Editing a minibinder against a CYTH domain-containing protein

The target was a CYTH domain-containing protein from Planctomycetota.

Target sequence: METTLHQQLKLVYADDPSQTEVVLGRYRIDAIRQDADRGPELVEVQCASLSAIRDKCRQLLKSHTLRVVKPIVIRTRIIKLAKRGGAVKSRRMSPKRGSVLDLFDEMIYFTRVFPHTNLTMDVPLLHVEQVRVPSKTKRRRSWHKDYQVEDVRLESIQETLEINEPADLLSLLNLPDGIQNFNTADLAAAIDRPRWHAQQIAYVLRKTGAIDQTGRNKAGVVYNRVA

Starting binder sequence: MKPGKTATLYFRSDDGVYEFEYKSPNPSEDIEDMLEDLAKAIKRGDYEEMEFLAKLIVNAYKRNRKTLNKEERELYESIISFLKEVAKKR

The predicted pose of the binder on its target:
Amino acid sequence: METTLHQQLKLVYADDPSQTEVVLGRYRIDAIRQDADRGPELVEVQCASLSAIRDKCRQLLKSHTLRVVKPIVIRTRIIKLAKRGGAVKSRRMSPKRGSVLDLFDEMIYFTRVFPHTNLTMDVPLLHVEQVRVPSKTKRRRSWHKDYQVEDVRLESIQETLEINEPADLLSLLNLPDGIQNFNTADLAAAIDRPRWHAQQIAYVLRKTGAIDQTGRNKAGVVYNRVA
Amino acid sequence: MKPGKTATLYFRSDDGVYEFEYKSPNPSEDIEDMLEDLAKAIKRGDYEEMEFLAKLIVNAYKRNRKTLNKEERELYESIISFLKEVAKKR
Repeated sequence: METTLHQQLKLVYADDPSQTEVVLGRYRIDAIRQDADRGPELVEVQCASLSAIRDKCRQLLKSHTLRVVKPIVIRTRIIKLAKRGGAVKSRRMSPKRGSVLDLFDEMIYFTRVFPHTNLTMDVPLLHVEQVRVPSKTKRRRSWHKDYQVEDVRLESIQETLEINEPADLLSLLNLPDGIQNFNTADLAAAIDRPRWHAQQIAYVLRKTGAIDQTGRNKAGVVYNRVA
Repeated sequence: MKPGKTATLYFRSDDGVYEFEYKSPNPSEDIEDMLEDLAKAIKRGDYEEMEFLAKLIVNAYKRNRKTLNKEERELYESIISFLKEVAKKR
């Protein structure tokens, strides 16, 4: 079942409610916006995995302008209900914090789509409410969840980042201008992330064309920024 | 449907040559890209990149682990074994 968040984001991007869930050939499009000079811009809102829309996006981009909206949840307010449709038992802020760099976890599965002249990627940074209900099936193991997510709702959009070209992905790292050549250890230190995350980011930046692999030293492969 | 792809990947190091064979009748395009990059990293002897790419492939397979056919499972297991060998060399 579609979450309230997904519905809310479709309406944010449509010219009006009649411009949501529009059929175009074999595809259902989340929203359409009008551009007087270039015609309609198709909008695809993906709250889950970008890999799920990869083939759809590749086909649509052949003949349409497309905006892919990949939200990143920065903050989550947890709303616990006594039961489905029941009273609120508690509200609290999740200790988990999201980061714009979480985008790179999904971009691994989108490097054959981005970049593209007809493609814009929007990354809204969200504060959401997550509505939970007790699980009907009790699990005896302490590491399993004892709740189900009933819904996710938009609380606010902190900001929306627009990604048009590989340099925009690189800019998300906020690297100092003086860092032109780096290995993944340098990158991990610069963005304050584990080396694995820096390796994922470097993979995405290389596959999309934002950095090149130019050599190797004792500490590893060396990359440099491409223009 | 299309028949599976078969390839042999060679891992060369100072103490020998290691190889594993894989076939994947229907790898996703993501996994194909990762395997191609892994083959390049192996040819270069790039242990850090080999370890990273092997982990990346494992993670990609874990997304569909329950639906893997026999050949996909065999490739998955081969990549895990390869990852263990590379990790020993770091």

All structures and binding effects described here were predicted by computation, and none was measured.

The first design made the edit L56R in the binder's second helix, where Leu56 packed against the target's Ile108, Trp196 and Tyr203. Predicted affinity fell sharply, and the starting binder remained the incumbent. The variant could not be placed reliably on the target, probably because a charged side chain was a poor fit for this nonpolar patch.

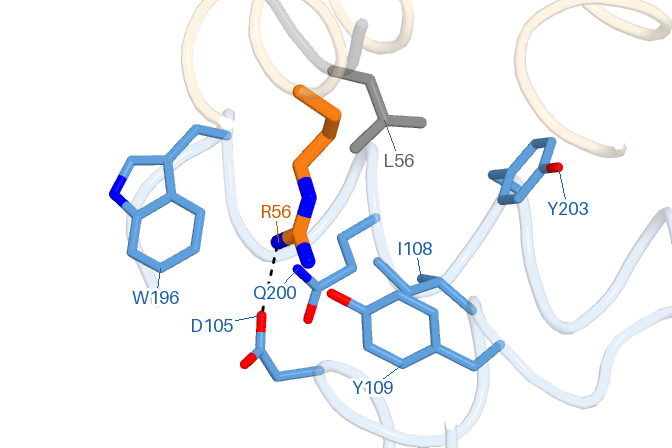
L56R near the target's Ile108, Trp196 and Tyr203, with the old side chain in gray, the new one in orange and target residues in blue. Each close-up shows one of several predicted models, with close polar atoms joined by dashes; the text goes by what most predictions agree on, which may be fewer bonds.

The next design combined D46N+E48D. The binder's Asp46, in a loop, formed a salt bridge with the target's Arg216, and Glu48, in the second helix, formed one with Arg195. The pair was predicted to boost binding, and this design became the incumbent. The binder shifted: Asn46 hydrogen-bonded to the target's Gln213 and Tyr223, and Asp48 to Thr184, Gln199 and Tyr223. Along the binder's first helix, Glu36 and Asp37 gained salt bridges with the target's Arg112, while Glu29 lost its own. A close-fitting hydrogen-bond network apparently outweighed the lost ion pairs, though neither edit could be credited alone.

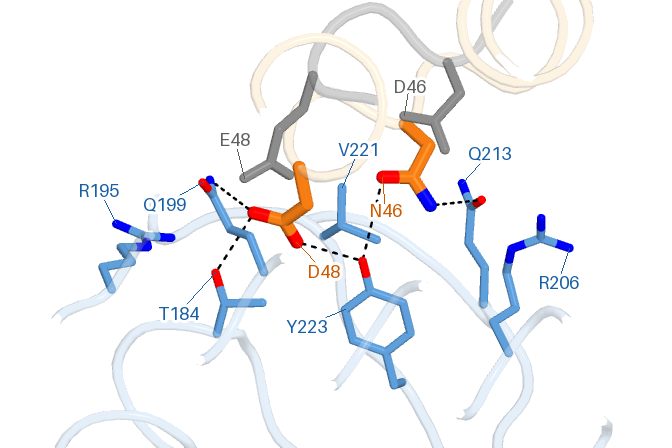
D46N+E48D near the target's Thr184, Gln199, Gln213 and Tyr223, with the old binder laid onto the new pose.

R44Y+D48H replaced the binder's Arg44, which lay near the target's Arg206 and made a backbone hydrogen bond to Gln213, together with Asp48, the partner of Thr184, Gln199 and Tyr223. Predicted affinity dropped far below the incumbent's. No dependable pose emerged. Disruption of the Asp48 network was a plausible cause, but this design could not separate the edits.

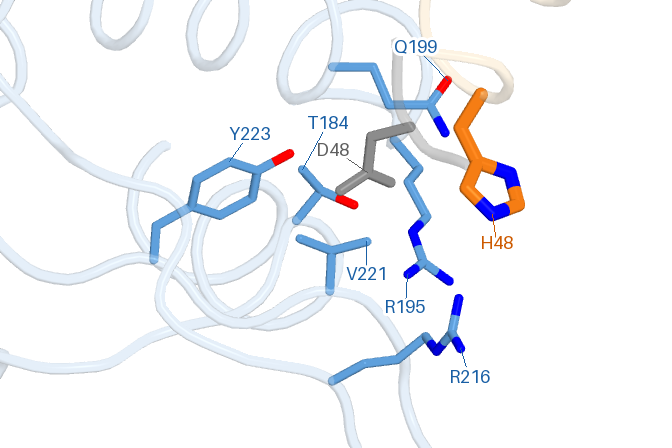
D48H near the target's Thr184, Gln199 and Tyr223, with the variant laid onto the earlier design's pose.

In D30M+F52Q, the binder gave up Asp30's salt bridge with the target's Arg54 and Phe52's packing against Ile108, Gln200 and Tyr203. These edits were predicted to diminish binding greatly and were discarded. The binding arrangement became uncertain, perhaps because polar glutamine could not replace the broad nonpolar face of the ring, although D30M might have contributed.

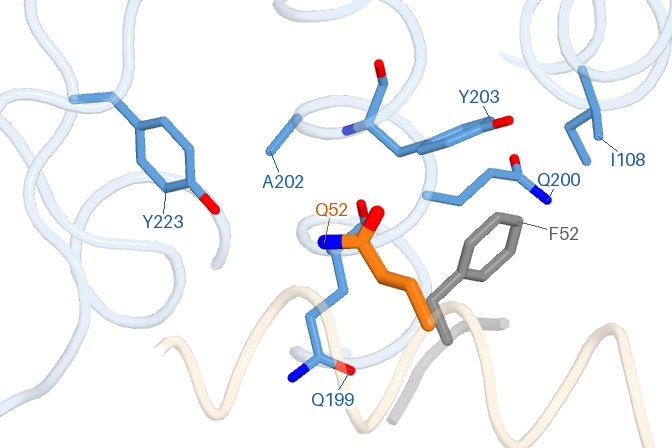
F52Q near the target's Ile108, Gln200 and Tyr203, with the variant laid onto the earlier design's pose.

Y47G+E49Q altered the binder's second helix, where Tyr47 rested against the target's Arg216, and Glu49 lay against Tyr203 and formed a salt bridge with Arg206. A steep fall in predicted affinity left the incumbent in place. There was no trustworthy pose to inspect. Glycine removed a ring and tends to destabilize helices, while glutamine removed a complementary charge, so either edit could have been responsible.

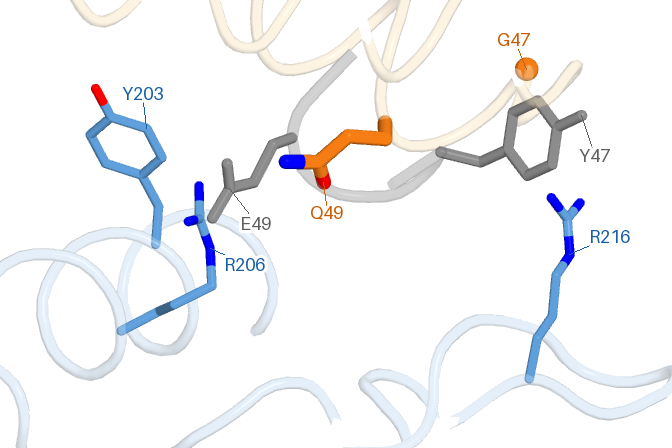
Y47G+E49Q beside the target's Tyr203, Arg206 and Arg216.

Another design, E49S+F52Y, changed the binder's Glu49, paired with the target's Arg206, and Phe52, packed against Ile108, Gln200 and Tyr203. Predicted affinity fell, and the pair was dropped. Tyr52 preserved the ring's contacts and added a hydrogen bond to Gln200, but Ser49 only grazed Tyr203 and Arg206. The binder's Asp37 also lost its salt bridge with the target's Arg112. The short, neutral serine seemed the likelier liability.

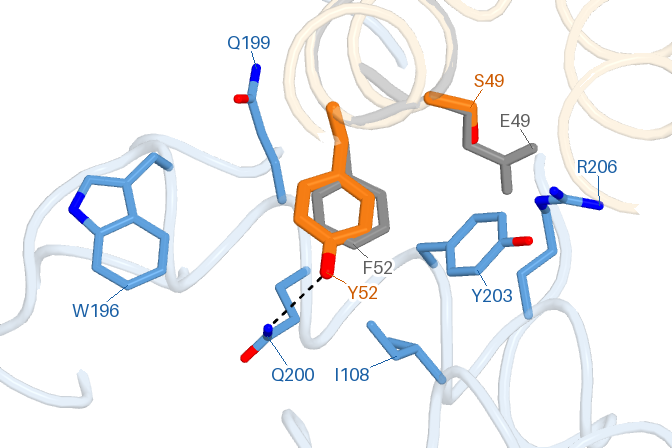
E49S+F52Y near the target's Ile108, Gln200, Tyr203 and Arg206.

D30L alone replaced the first-helix aspartate that paired with the target's Arg54. Predicted affinity was essentially unchanged, so the incumbent stayed. Leu30 packed against the target's Arg54 and Tyr109, and the binder's Leu56 regained contact with the target's Ile108. Packing apparently compensated for the salt bridge. This tolerance also cast suspicion on F52Q in the earlier D30M+F52Q design.

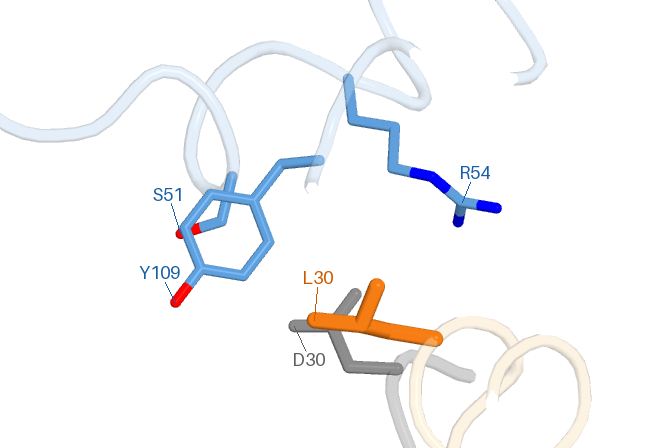
D30L near the target's Ser51, Arg54 and Tyr109.

D48H was then made by itself, replacing the aspartate that hydrogen-bonded to the target's Thr184, Gln199 and Tyr223. The edit was predicted to diminish binding severely and was not kept. Again the complex had no convincing pose, showing that this edit was enough for a loss like that of R44Y+D48H. A bulky imidazole probably could not reproduce the hydrogen bonds of a compact carboxylate.

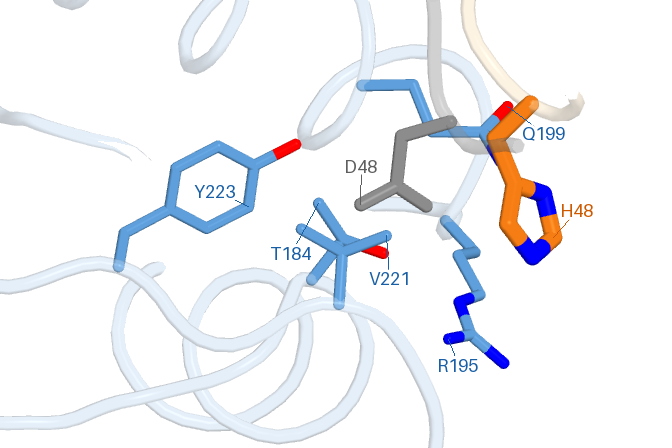
D48H near the target's Thr184, Gln199 and Tyr223, with the variant laid onto the earlier design's pose.

K40E reversed a charge on the binder's first helix, where Lys40 sat close to the target's similarly charged Arg112. Predicted affinity rose, making this design the incumbent. Glu40 had no persistent target contact, although the binder's Arg44 and Leu56 now packed against the target's Arg206 and Ile108, respectively. Relief of repulsion was the likely explanation: an edit can help without forming a bond of its own.

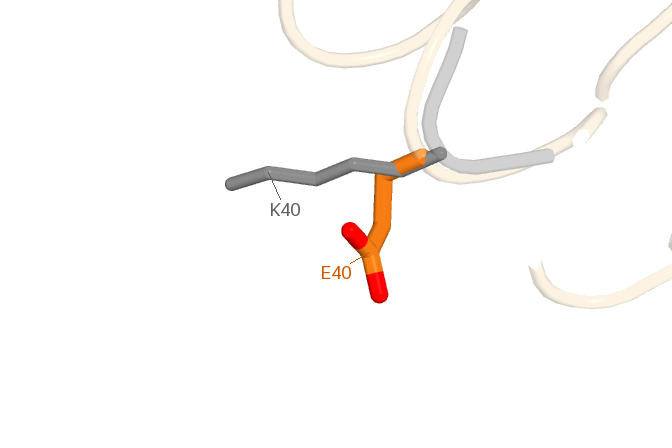
K40E, with no target residue near enough to be drawn.

E36T+R44Y changed the same helix. The binder's Glu36 formed a salt bridge with the target's Arg112, while Arg44 packed against Arg206, despite their like charges, and bonded to Gln213 through its backbone. The combination lowered predicted affinity and was set aside. Thr36 made no lasting target contact, and Tyr44 kept only the backbone bond. The lost salt bridge, the lost packing or both may have outweighed any relief of repulsion.

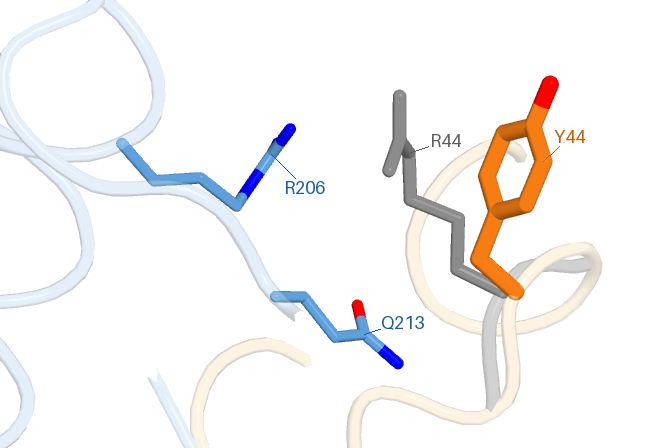
R44Y beside the target's Arg206 and Gln213.

G45E+V58L involved the binder's Gly45, a loop residue that brushed the target's Gln213, Arg216 and Val221, and Val58, a second-helix residue with no consistent target contact. This design was predicted to boost binding and took over as the incumbent. Glu45 only skimmed Gln213 and Val221, and Leu58 stayed out of contact. Elsewhere, the binder's Asp30 packed against the target's Tyr109, and the backbone of binder Lys89 hydrogen-bonded to the target's Arg216. The edited residues' own contacts did not explain the gain.

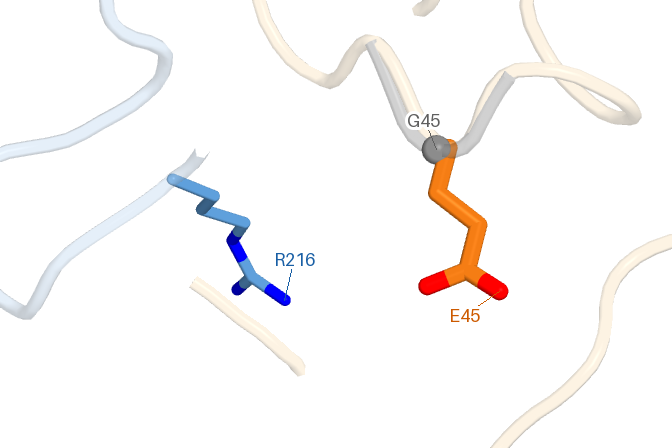
G45E near the target's Arg216.

In E29R+E36V, the binder's Glu29 had formed salt bridges with the target's Arg54 and Arg58 while lying near the like-charged Asp55, and Glu36 had paired with Arg112. Predicted affinity held about level, and the incumbent was retained. Arg29 formed a salt bridge with Asp55, while Val36 hardly reached Arg112. The target's mixed charges seemed to offer a partner for either sign at position 29. The Glu36 salt bridge also looked dispensable, at least in this combination.

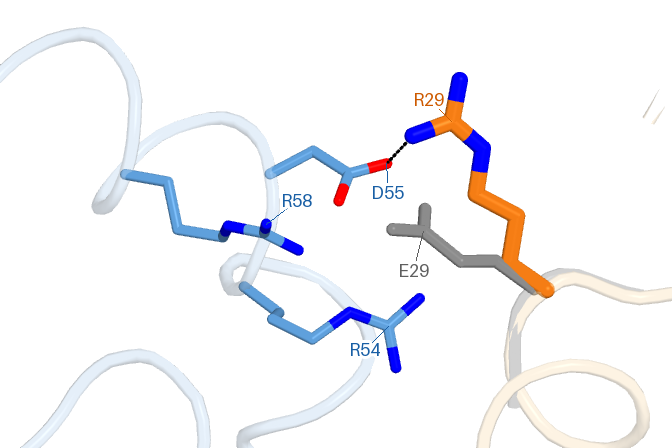
E29R near the target's Arg54, Asp55 and Arg58.

F52I replaced only the binder ring that packed against the target's Ile108, Gln200 and Tyr203. Predicted affinity fell, so Phe52 was kept. Ile52 lay against Gln199 and Gln200 but lost Ile108 and Tyr203. New contacts from the binder's Asp33 and Met34 to the target's Arg54 and Tyr109 did not make up the difference. Hydrophobicity alone was evidently insufficient, and the reach and flat shape of a ring probably mattered.

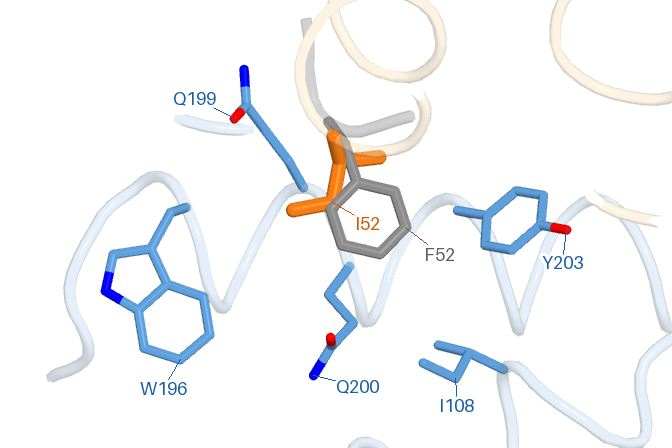
F52I near the target's Ile108, Gln199, Gln200 and Tyr203.

N46R+K89G replaced the binder's Asn46, hydrogen-bonded to the target's Gln213 and Tyr223, and third-helix Lys89, whose backbone bonded to Arg216. The edits were predicted to diminish binding, and the incumbent stood. Arg46 lost the asparagine's hydrogen bonds and lay against the target's positive Arg206, while Gly89 made no stable contact. The binder's Arg44 also lost its contacts, although Tyr47 gained a hydrogen bond to the target's Arg216. Trading hydrogen bonds for repulsion at position 46 was a likely cost, but K89G could have shared the blame.

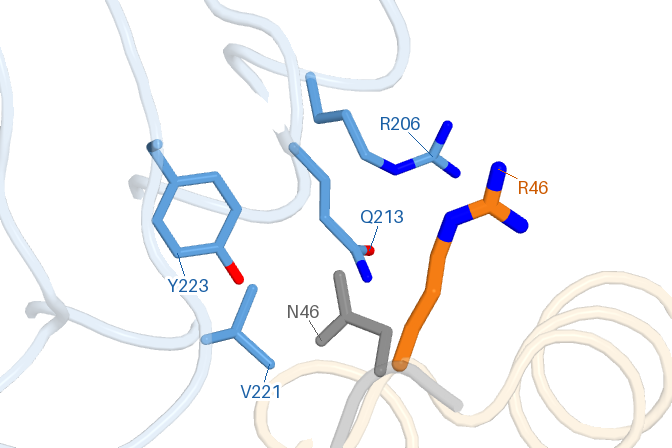
N46R near the target's Arg206, Gln213, Val221 and Tyr223.

E29R+K89Y revisited the binder's Glu29, paired with the target's Arg54 and Arg58, and Lys89, with its backbone bond to Arg216. There was no appreciable change in predicted affinity, and neither edit was adopted. Arg29 again paired with the target's Asp55, and the binder's Asp33 gained a salt bridge with the target's Arg54. Tyr89 preserved the backbone bond, suggesting that this contact did not depend on the lysine side chain.

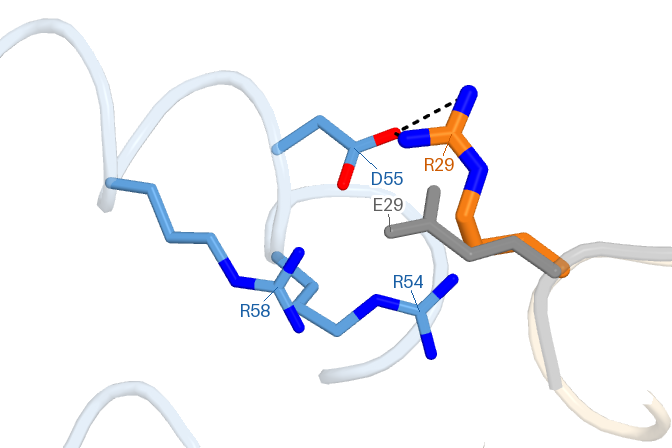
E29R near the target's Arg54, Asp55 and Arg58.

The best design overall carried K40E+G45E+D46N+E48D+V58L. Its predicted affinity was far higher than the starting binder's, and its interface was modelled with confidence.

Best binder sequence: MKPGKTATLYFRSDDGVYEFEYKSPNPSEDIEDMLEDLAEAIKRENYDEMEFLAKLILNAYKRNRKTLNKEERELYESIISFLKEVAKKR

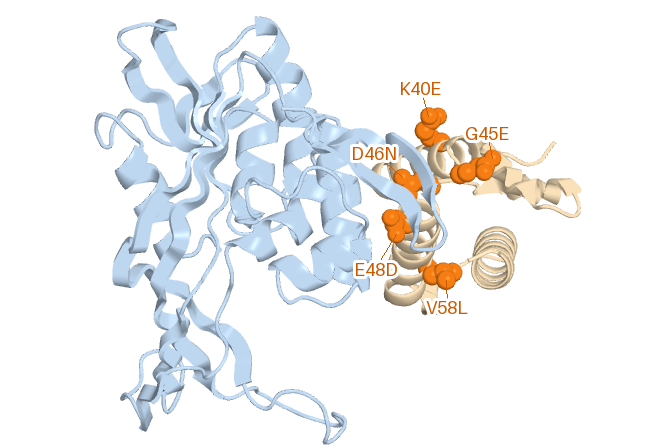
The whole final complex, with the target in pale blue, the binder in pale orange and side chains that differ from the start as orange spheres.

For this target, the predictions favored a nonpolar center bordered by close polar contacts. The center called for an aromatic ring at binder position 52 and leucine at 56, with Leu53 alongside, covering the target's Ile108 and Tyr203. Beside it, binder Asn46 and Asp48 suited the polar groups of the target's Thr184, Gln199, Gln213 and Tyr223. Acidic binder residues at 33, 37 and 49 complemented the target's Arg112, Lys207 and Arg206, and glutamate was preferred to lysine at 40. Binder positions 29, 30 and 89 appeared more permissive.

The clearest things to avoid in the binder, according to the predictions, were arginine at 56, histidine at 48 and loss of the ring at 52. Paired edits also argued, less firmly, against arginine at 46, glycine at 47 and removal of the negative charge at 49.